Substitutions in a nanobody designed against a nuclear transport factor 2 family protein

The target is a nuclear transport factor 2 family protein from Paracoccaceae.

Target sequence: MECGEAMPEAFSEDVTWEQPATQPLSGKNALLEHLGSRPKPASITVLHAISHGKVGAANGEVTLAIGQTRRFCHVFEFTNTKANCISVIKSYS

Starting nanobody, numbered sequentially along the chain: QLQLVESGGGLVQAGGSMRLSCAASRNIFLYGMGWHRQAPGKQRELVAKIILEFVLFADSVKGRFTISRDNTKNTVYLQMNSLKVEDTAVYYCAAVLLTGYPPYWGQGTQVTVSS

This is the structural model for those sequences.
């Protein structure tokens, strides 16, 4: 399969991520470095996901390698209505 | 490098369910993953995408499809419920590194929904 209709990049260059009780991250490189420092999830199950226009929200569960589960809830924005790249993330857990 | 192999497609009656799997040849933790589909004579369209814990569905499948990933098996799943004839298409798995460039695609799996 050739890549004529490429899957969009995951994050915009100016992506921002706000998390509880931490300084907001700004920029794709800072976000990726932060992700690399976090424990890697074994699995991700999405319970609910909704979107309207450029805004989406999802909640679900992450299972860690040790079998522990963690719930998540994020609100996020894409760069356009075609959902190309994530440009804003606000995490509530 | 990254190889993606879809499975689980086939023939199903309208109203039925089907689960597609996309097995990757290596760890997919740092990849955004997605499903696209192409019906005959139509352009390929996004069905679902999962980037870490962030998920988007096309309007046409919201409420009917769900997505999950198992990083320990390097696999992404698309659970399709309440299938309609218009869901008939070849379904392709796609992956792109979170850093970008360029996507990898699987070979596709046919889903046929009959009335």
């Amino acid at each position: 399969m050739e890549c004529g209709e490429a899957m969009p990049e995951a994050f915009s260059e100016d992506v921002t991520w706000e998390q509880p009780a931490t300084q907001p991250l700004s920029g794709k490189n800072a976000l990726l470095e932060h992700l690399g420092s976090r424990p890697k999830p074994a699995s991700i199950t999405v319970l609910h996901a909704i979107s309207h226009g450029k805004v989406g929200a999802a909640n679900g569960e992450v299972t860690l390698a040790i079998g522990q589960t963690r719930r998540f809830c994020h609100v996020f924005e894409f760069t356009n209505t075609k959902a190309n790249c994530i440009s804003v993330i606000k995490s509530y857990s | 490098q990254l190889q993606l192999v879809e499975s689980g497609g086939g023939l199903v009656q309208a109203g039925g369910s089907m689960r597609l799997s996309c097995a990757a040849s290596r760890n997919i933790f740092l990849y955004g993953m997605g499903w696209h589909r192409q019906a005959p004579g139509k352009q390929r369209e996004l069905v679902a995408k999962i980037i870490l814990e962030f998920v988007l569905f096309a309007d046409s499948v919201k409420g009917r499809f769900t997505i999950s990933r198992d990083n320990t098996k390097n696999t992404v799943y698309l659970q399709m419920n309440s299938l309609k004839v218009e869901d008939t298409a070849v379904y392709y798995c796609a992956a792109v590194l979170l850093t970008g460039y360029p996507p990898y695609w699987g070979q596709g799996t046919q889903v046929t929904v009959s009335s």

All structures and changes in binding described here are predictions, not measurements.

Trial 1 makes p.Phe54His in the binder's CDR2, and the variant underperforms the starting design in silico by a wide margin. Phe54 lies against target Phe11, His74, Ile86 and Ile89, a largely hydrophobic group. The histidine variant cannot be placed reliably, so its contacts are unknown, but a polar ring probably suits these surroundings poorly. The starting design remains the incumbent.

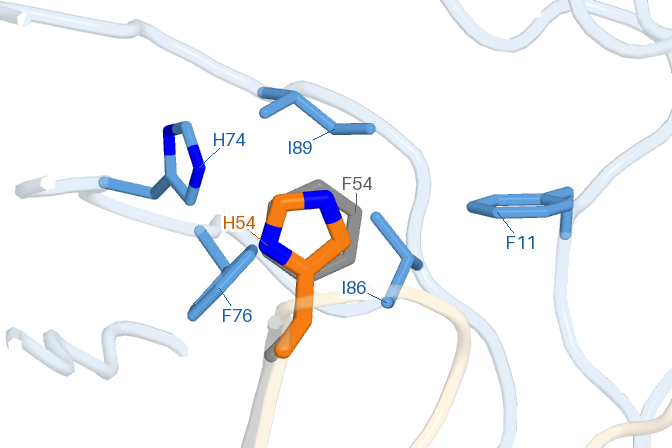
Binder p.Phe54His, with the old side chain in gray, the new one in orange, and target Phe11, His74, Phe76, Ile86 and Ile89 in blue. Dashes in these pictures mark polar contacts in a single prediction; the discussion ignores those that don't recur across predictions.

Trial 2 combines p.Glu53Tyr in CDR2 with p.Gly100His in CDR3 and underperforms the incumbent. Binder Glu53 forms a salt bridge with target Arg70, hydrogen-bonds to His74 and rests against Ile44, Val62 and Phe72, whereas binder Gly100 only grazes target Glu9. Losing the charge is a plausible cost, but the variant has no dependable model and the two effects cannot be separated.

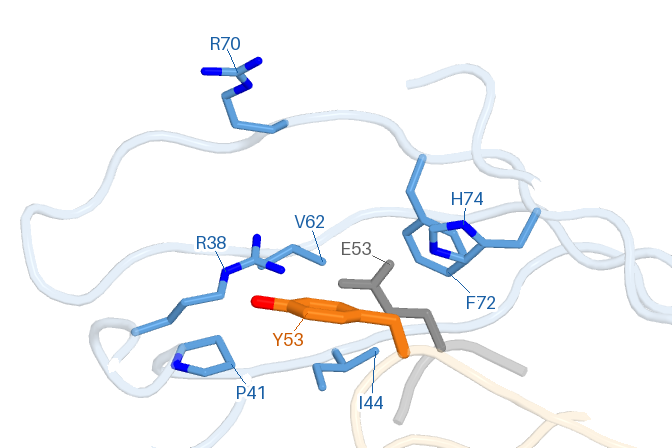
Binder p.Glu53Tyr with target Ile44, Val62, Arg70, Phe72 and His74.

Trial 3 pairs p.Gly32Val in CDR1 with p.Glu53Asp, and the result greatly underperforms. Its position on the target is again uncertain. Aspartate keeps the charge but is shorter, and may not reach target Arg70 and His74. Valine could also disturb the loop around binder Gly32, which only brushes target Met7.

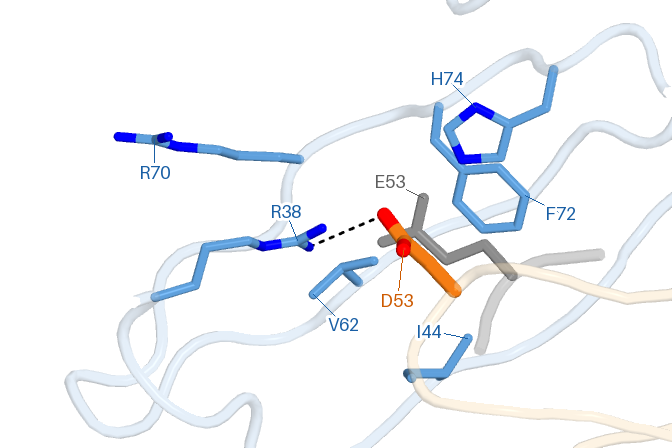
Binder p.Glu53Asp with target Arg38, Ile44, Val62, Arg70, Phe72 and His74.

In trial 4, p.Phe54Ile performs on a par with the incumbent and is not retained. Isoleucine keeps target Ile86 and Ile89 as neighbours and exchanges Phe11 and His74 for Phe76. Set beside the histidine result, this suggests that hydrophobicity matters more here than an aromatic ring.

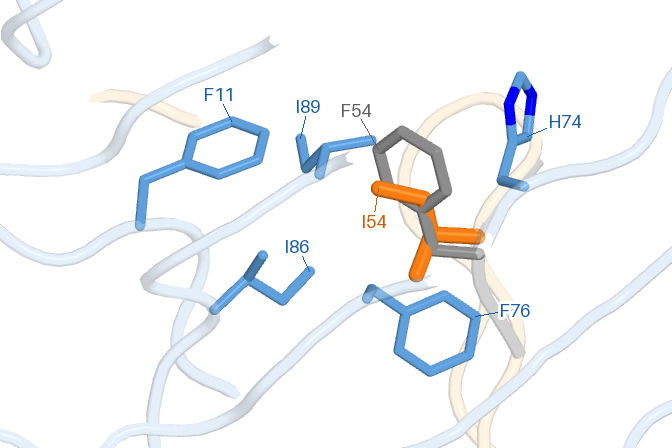
Binder p.Phe54Ile with target Phe11, His74, Phe76, Ile86 and Ile89.

Trial 5 introduces p.Ile51Met in CDR2 and leaves predicted binding essentially unchanged. Binder Ile51 touches target Ala10, Phe11 and Ile86, while methionine keeps only Ala10. The lost contacts apparently count for little, and the incumbent stays.

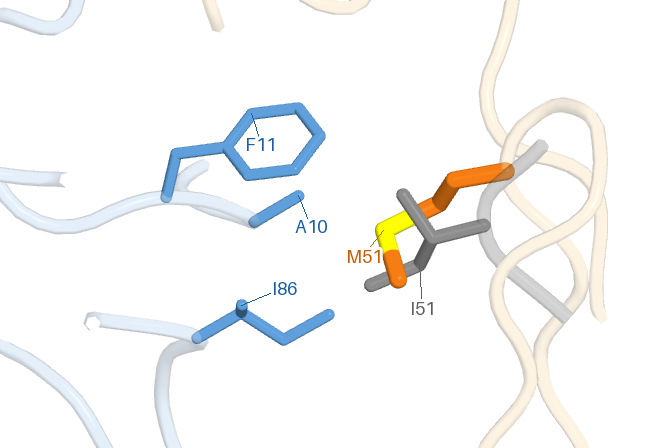
Binder p.Ile51Met with target Ala10, Phe11 and Ile86.

With p.Leu52Tyr in CDR2, trial 6 outperforms the incumbent in silico. Leucine contacts Leu35 in a target helix, and tyrosine preserves that contact while extending to target Arg38 in the adjoining loop. A larger ring with a polar tip plausibly suits this boundary between hydrophobic and charged surface. Tyr52 is carried forward.

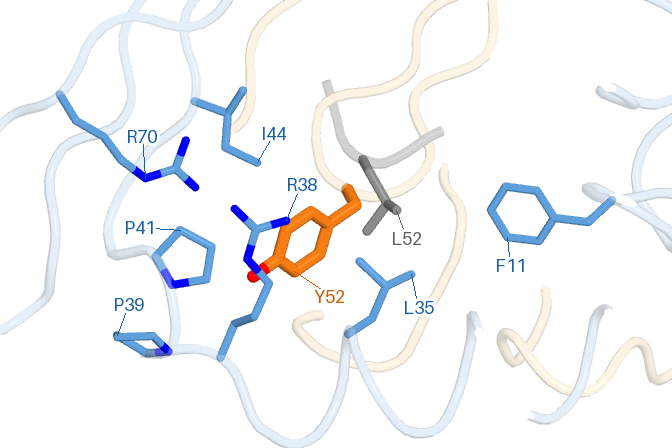
Binder p.Leu52Tyr with target Phe11, Leu35, Arg38, Pro41 and Arg70.

Trial 7 makes p.Val55Tyr in CDR2 and p.Val96Met in CDR3, which together underperform the new incumbent. Tyr55 keeps valine's contact with target Val46 and adds Ala58 and Phe72, while binder residue 96 shifts from target Met7 to Pro8. Binder Lys49 also reaches Pro8, but Tyr52 loses target Arg38 and Phe54 loses target Ile86. The larger side chains may gain their contacts by displacing useful ones nearby.

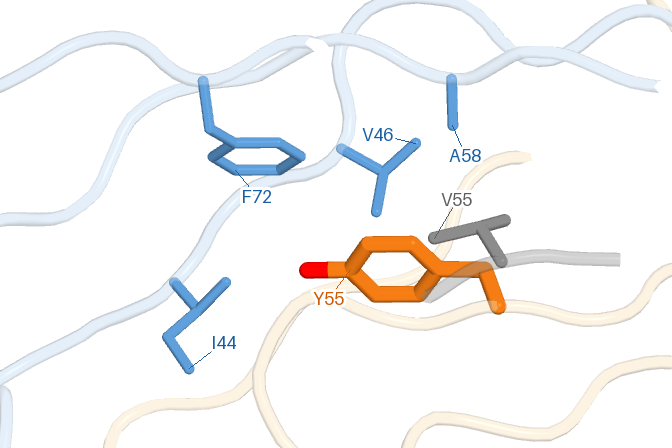
Binder p.Val55Tyr with target Ile44, Val46, Ala58 and Phe72.

Trial 8 applies p.Glu53Tyr alone, and the variant underperforms heavily. Tyrosine still meets target Ile44, Val62 and Phe72, lies against Trp17 and His74, and hydrogen-bonds to Arg38. However, the salt bridge to target Arg70 and the hydrogen bond to His74 disappear, and binder Phe54 separates from target Ile86. Extra packing seems unable to replace the polar interactions of glutamate.

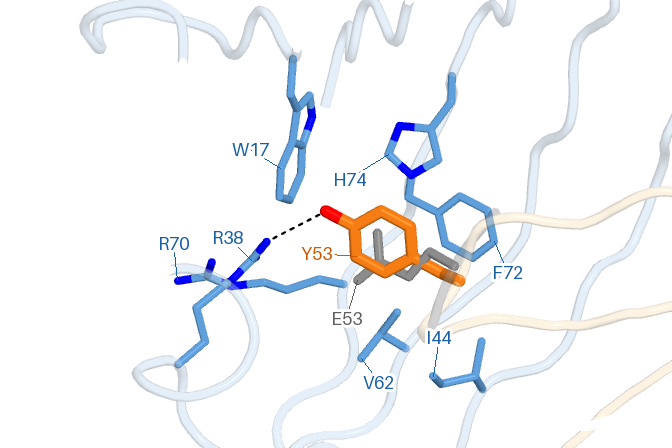
Binder p.Glu53Tyr with target Trp17, Arg38, Arg70, Phe72 and His74.

In trial 9, p.Ala94Trp at the base of CDR3 outperforms the incumbent. Alanine makes only marginal contact with target Met7, whereas tryptophan settles against Pro8 in the same loop. Aromatic rings often pair well with proline, and the broad indole probably spans a gap that a methyl group leaves open. Trp94 joins Tyr52 in the incumbent.

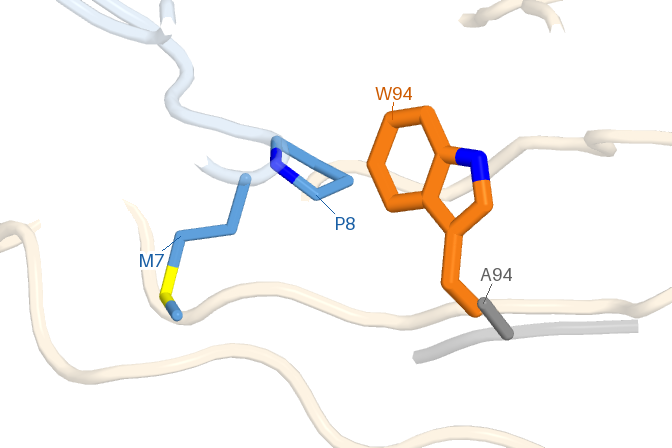
Binder p.Ala94Trp with target Met7 and Pro8.

Trial 10 combines p.Glu53Met and p.Phe54Ile and underperforms by a large margin. Methionine retains the packing with target Ile44, Val62 and Phe72 but loses the bonds to Arg70 and His74. Ile54 keeps target Phe76, Ile86 and Ile89 while giving up Phe11, Trp17 and His74, and binder Tyr52 loses interactions with target Arg38 and Arg70. Because p.Phe54Ile alone is neutral, removal of the glutamate is the likelier cause, although that comparison uses an earlier incumbent.

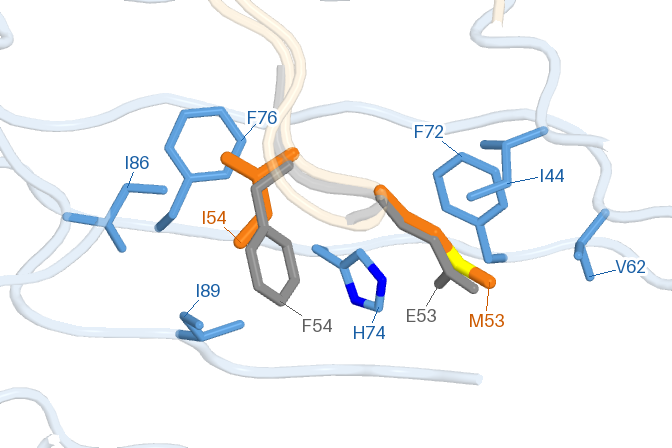
Binder p.Glu53Met and p.Phe54Ile with target Ile44, Val62, Phe72, His74, Phe76, Ile86 and Ile89.

The substitutions in trial 11 are p.Tyr52Glu and p.Trp94Ile, and the pair underperforms. In the incumbent, Tyr52 touches target Trp17, Leu35 and Arg38 and hydrogen-bonds to Arg38 and Arg70. Glu52 keeps target Leu35 and forms a salt bridge with Arg38. Binder Glu53 also pairs with that arginine but leaves target Ile44 and Val62, and Ile94 fails to hold target Pro8. The new charge pairs apparently do not compensate for removing both aromatic side chains.

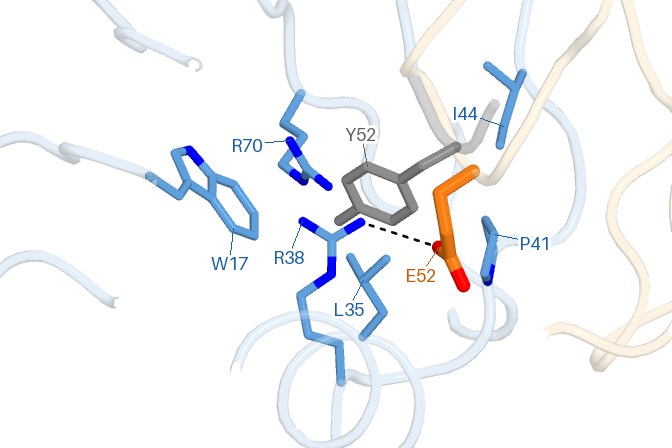
Binder p.Tyr52Glu with target Trp17, Leu35, Arg38 and Arg70.

Trial 12 couples p.Val55Tyr with p.Leu98Trp in CDR3, giving a variant that greatly underperforms. Tyr55 keeps target Val46 and Ala49, adds Ala58 and Phe76, and hydrogen-bonds to the backbone of Ala57. Trp98 stays on target Leu32 but trades Phe11 for Leu35. Despite some gains elsewhere, binder Phe54, Thr66 and Thr99 lose their respective links to target Ile86, Val46 and Leu32. Crowding would fit both trials containing Tyr55, though neither isolates it.

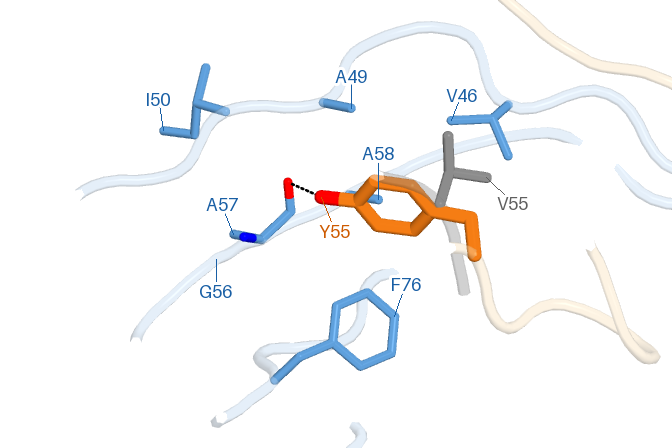
Binder p.Val55Tyr with target Val46, Ala49, Ala57, Ala58 and Phe76.

In trial 13, p.Trp94Met underperforms the incumbent. Methionine still reaches target Pro8, but binder Tyr52 loses its hydrogen bond to target Arg70, and binder Val55 and Leu98 part from target Ala49 and Phe11, respectively. Given the alanine and isoleucine variants, a large, rigid ring may seat the whole binder better than an aliphatic chain does.

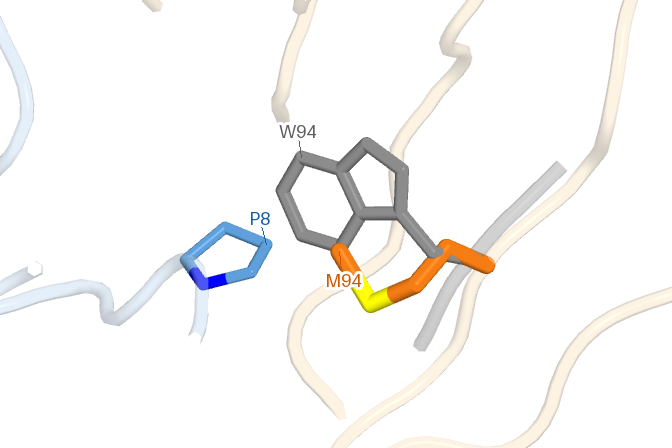
Binder p.Trp94Met with target Pro8.

Trial 14 places p.Pro102Glu in CDR3 and underperforms in silico. Proline has no persistent contact with the target, and glutamate merely skims target Met7, while binder Thr66 loses its hydrogen bond to the backbone of target Val46. The local contacts do not explain the result, though proline may help shape the loop.

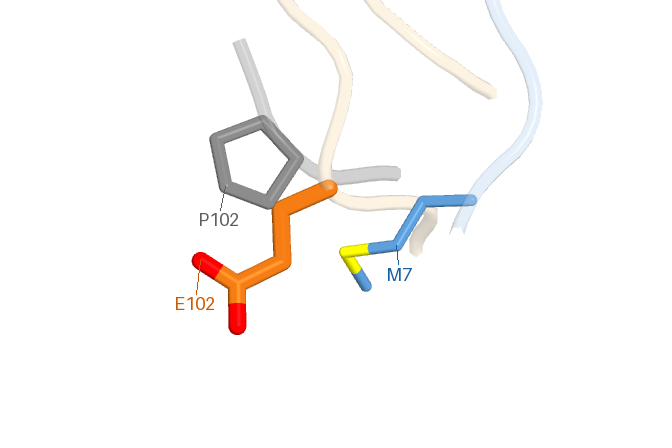
Binder p.Pro102Glu with target Met7.

Trial 15 joins p.Phe29Tyr in CDR1 to p.Thr99Glu in CDR3, and the combination underperforms. Tyr29 preserves the ring's contacts with target Lys40 and Pro41 and adds a hydrogen bond to the backbone of Leu35. Glu99 loses threonine's contact with target Leu32, a nonpolar partner ill suited to a charge. Among other shifts, target Arg38 leaves binder Tyr52 and pairs with binder Glu53. Either substitution could be responsible.

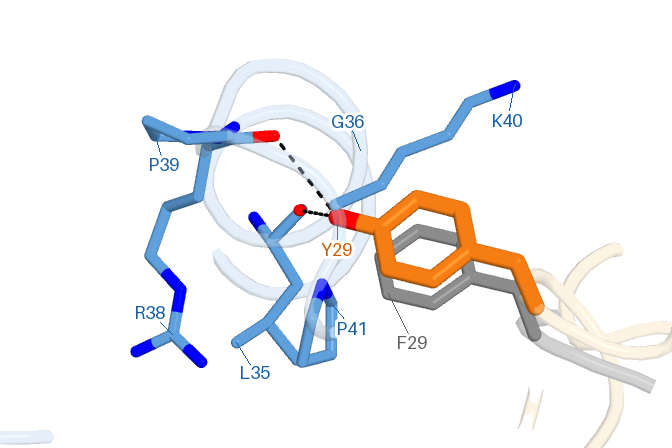
Binder p.Phe29Tyr with target Leu35, Arg38, Lys40 and Pro41.

Trial 16 makes p.Met33Val in CDR1 and p.Leu56Tyr in CDR2, and the variant outperforms the incumbent. Neither side chain at binder position 33 engages the target steadily. Tyr56 keeps leucine's contacts with target Phe78 and Ala83 and extends to Ser51, although binder Ile50 and Thr66 lose their links to target Ile44 and Val46. The added reach of tyrosine is a plausible benefit, but an indirect effect of Val33 cannot be excluded. Both substitutions are kept.

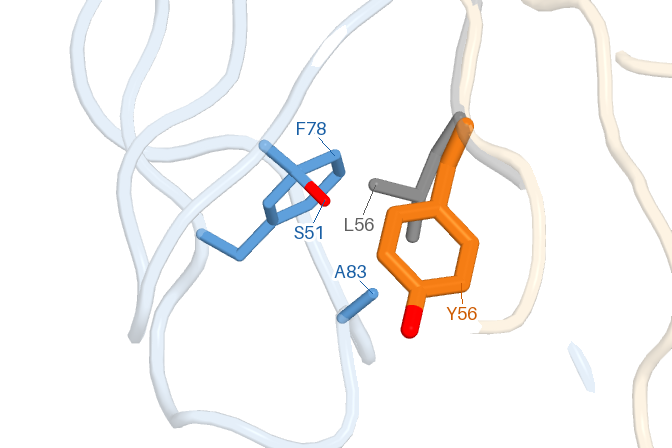
Binder p.Leu56Tyr with target Ser51, Phe78 and Ala83.

The best design of the series carries p.Met33Val, p.Leu52Tyr, p.Leu56Tyr and p.Ala94Trp. It far outperforms the starting design in silico, and its interface is modelled with confidence.

Final sequence: QLQLVESGGGLVQAGGSMRLSCAASRNIFLYGVGWHRQAPGKQRELVAKIIYEFVYFADSVKGRFTISRDNTKNTVYLQMNSLKVEDTAVYYCWAVLLTGYPPYWGQGTQVTVSS

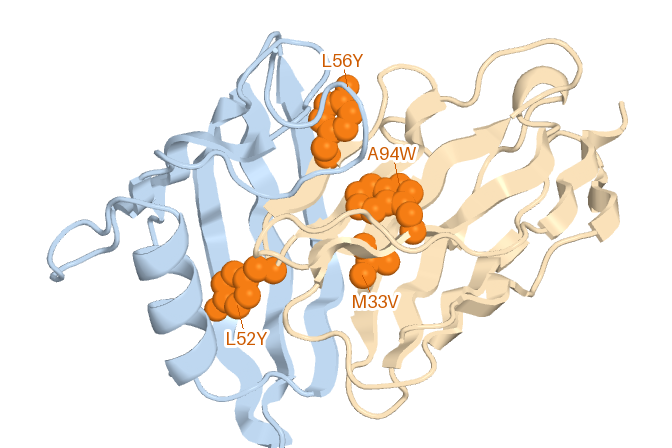
The final complex, with the target in pale blue, the binder in pale orange and the side chains that differ from the start as orange spheres.

Against this target, the predictions favor an interface centred on the binder's CDR2. Position 53 does best as glutamate, paired with target Arg70 and His74. Position 54 calls for a hydrophobic side chain, phenylalanine or isoleucine, against target Ile86 and Ile89, and binder position 51 accepts isoleucine or methionine. Tyrosine is favored at position 52, where it combines packing on target Trp17 and Leu35 with hydrogen bonds to Arg38 and Arg70. It is also favored at position 56, at least alongside binder Val33. In CDR3, tryptophan at position 94 is the preferred partner for target Pro8. The binder's framework contributes as well, with Lys62, Arg69 and Asn71 hydrogen-bonding to the target backbone, although these positions are not varied.

The predictions disfavor histidine at binder position 54, a smaller side chain in place of Trp94, glutamate in place of Pro102, and every tested variant lacking Glu53. Added bulk at positions 55 and 98 and glutamate at positions 52 and 99 also look unfavorable, on the weaker evidence of paired substitutions. Additional contacts alone do not ensure better predicted binding, and the favored designs add aromatic packing while preserving the polar bonds of Glu53 and the hydrophobic fit beside it.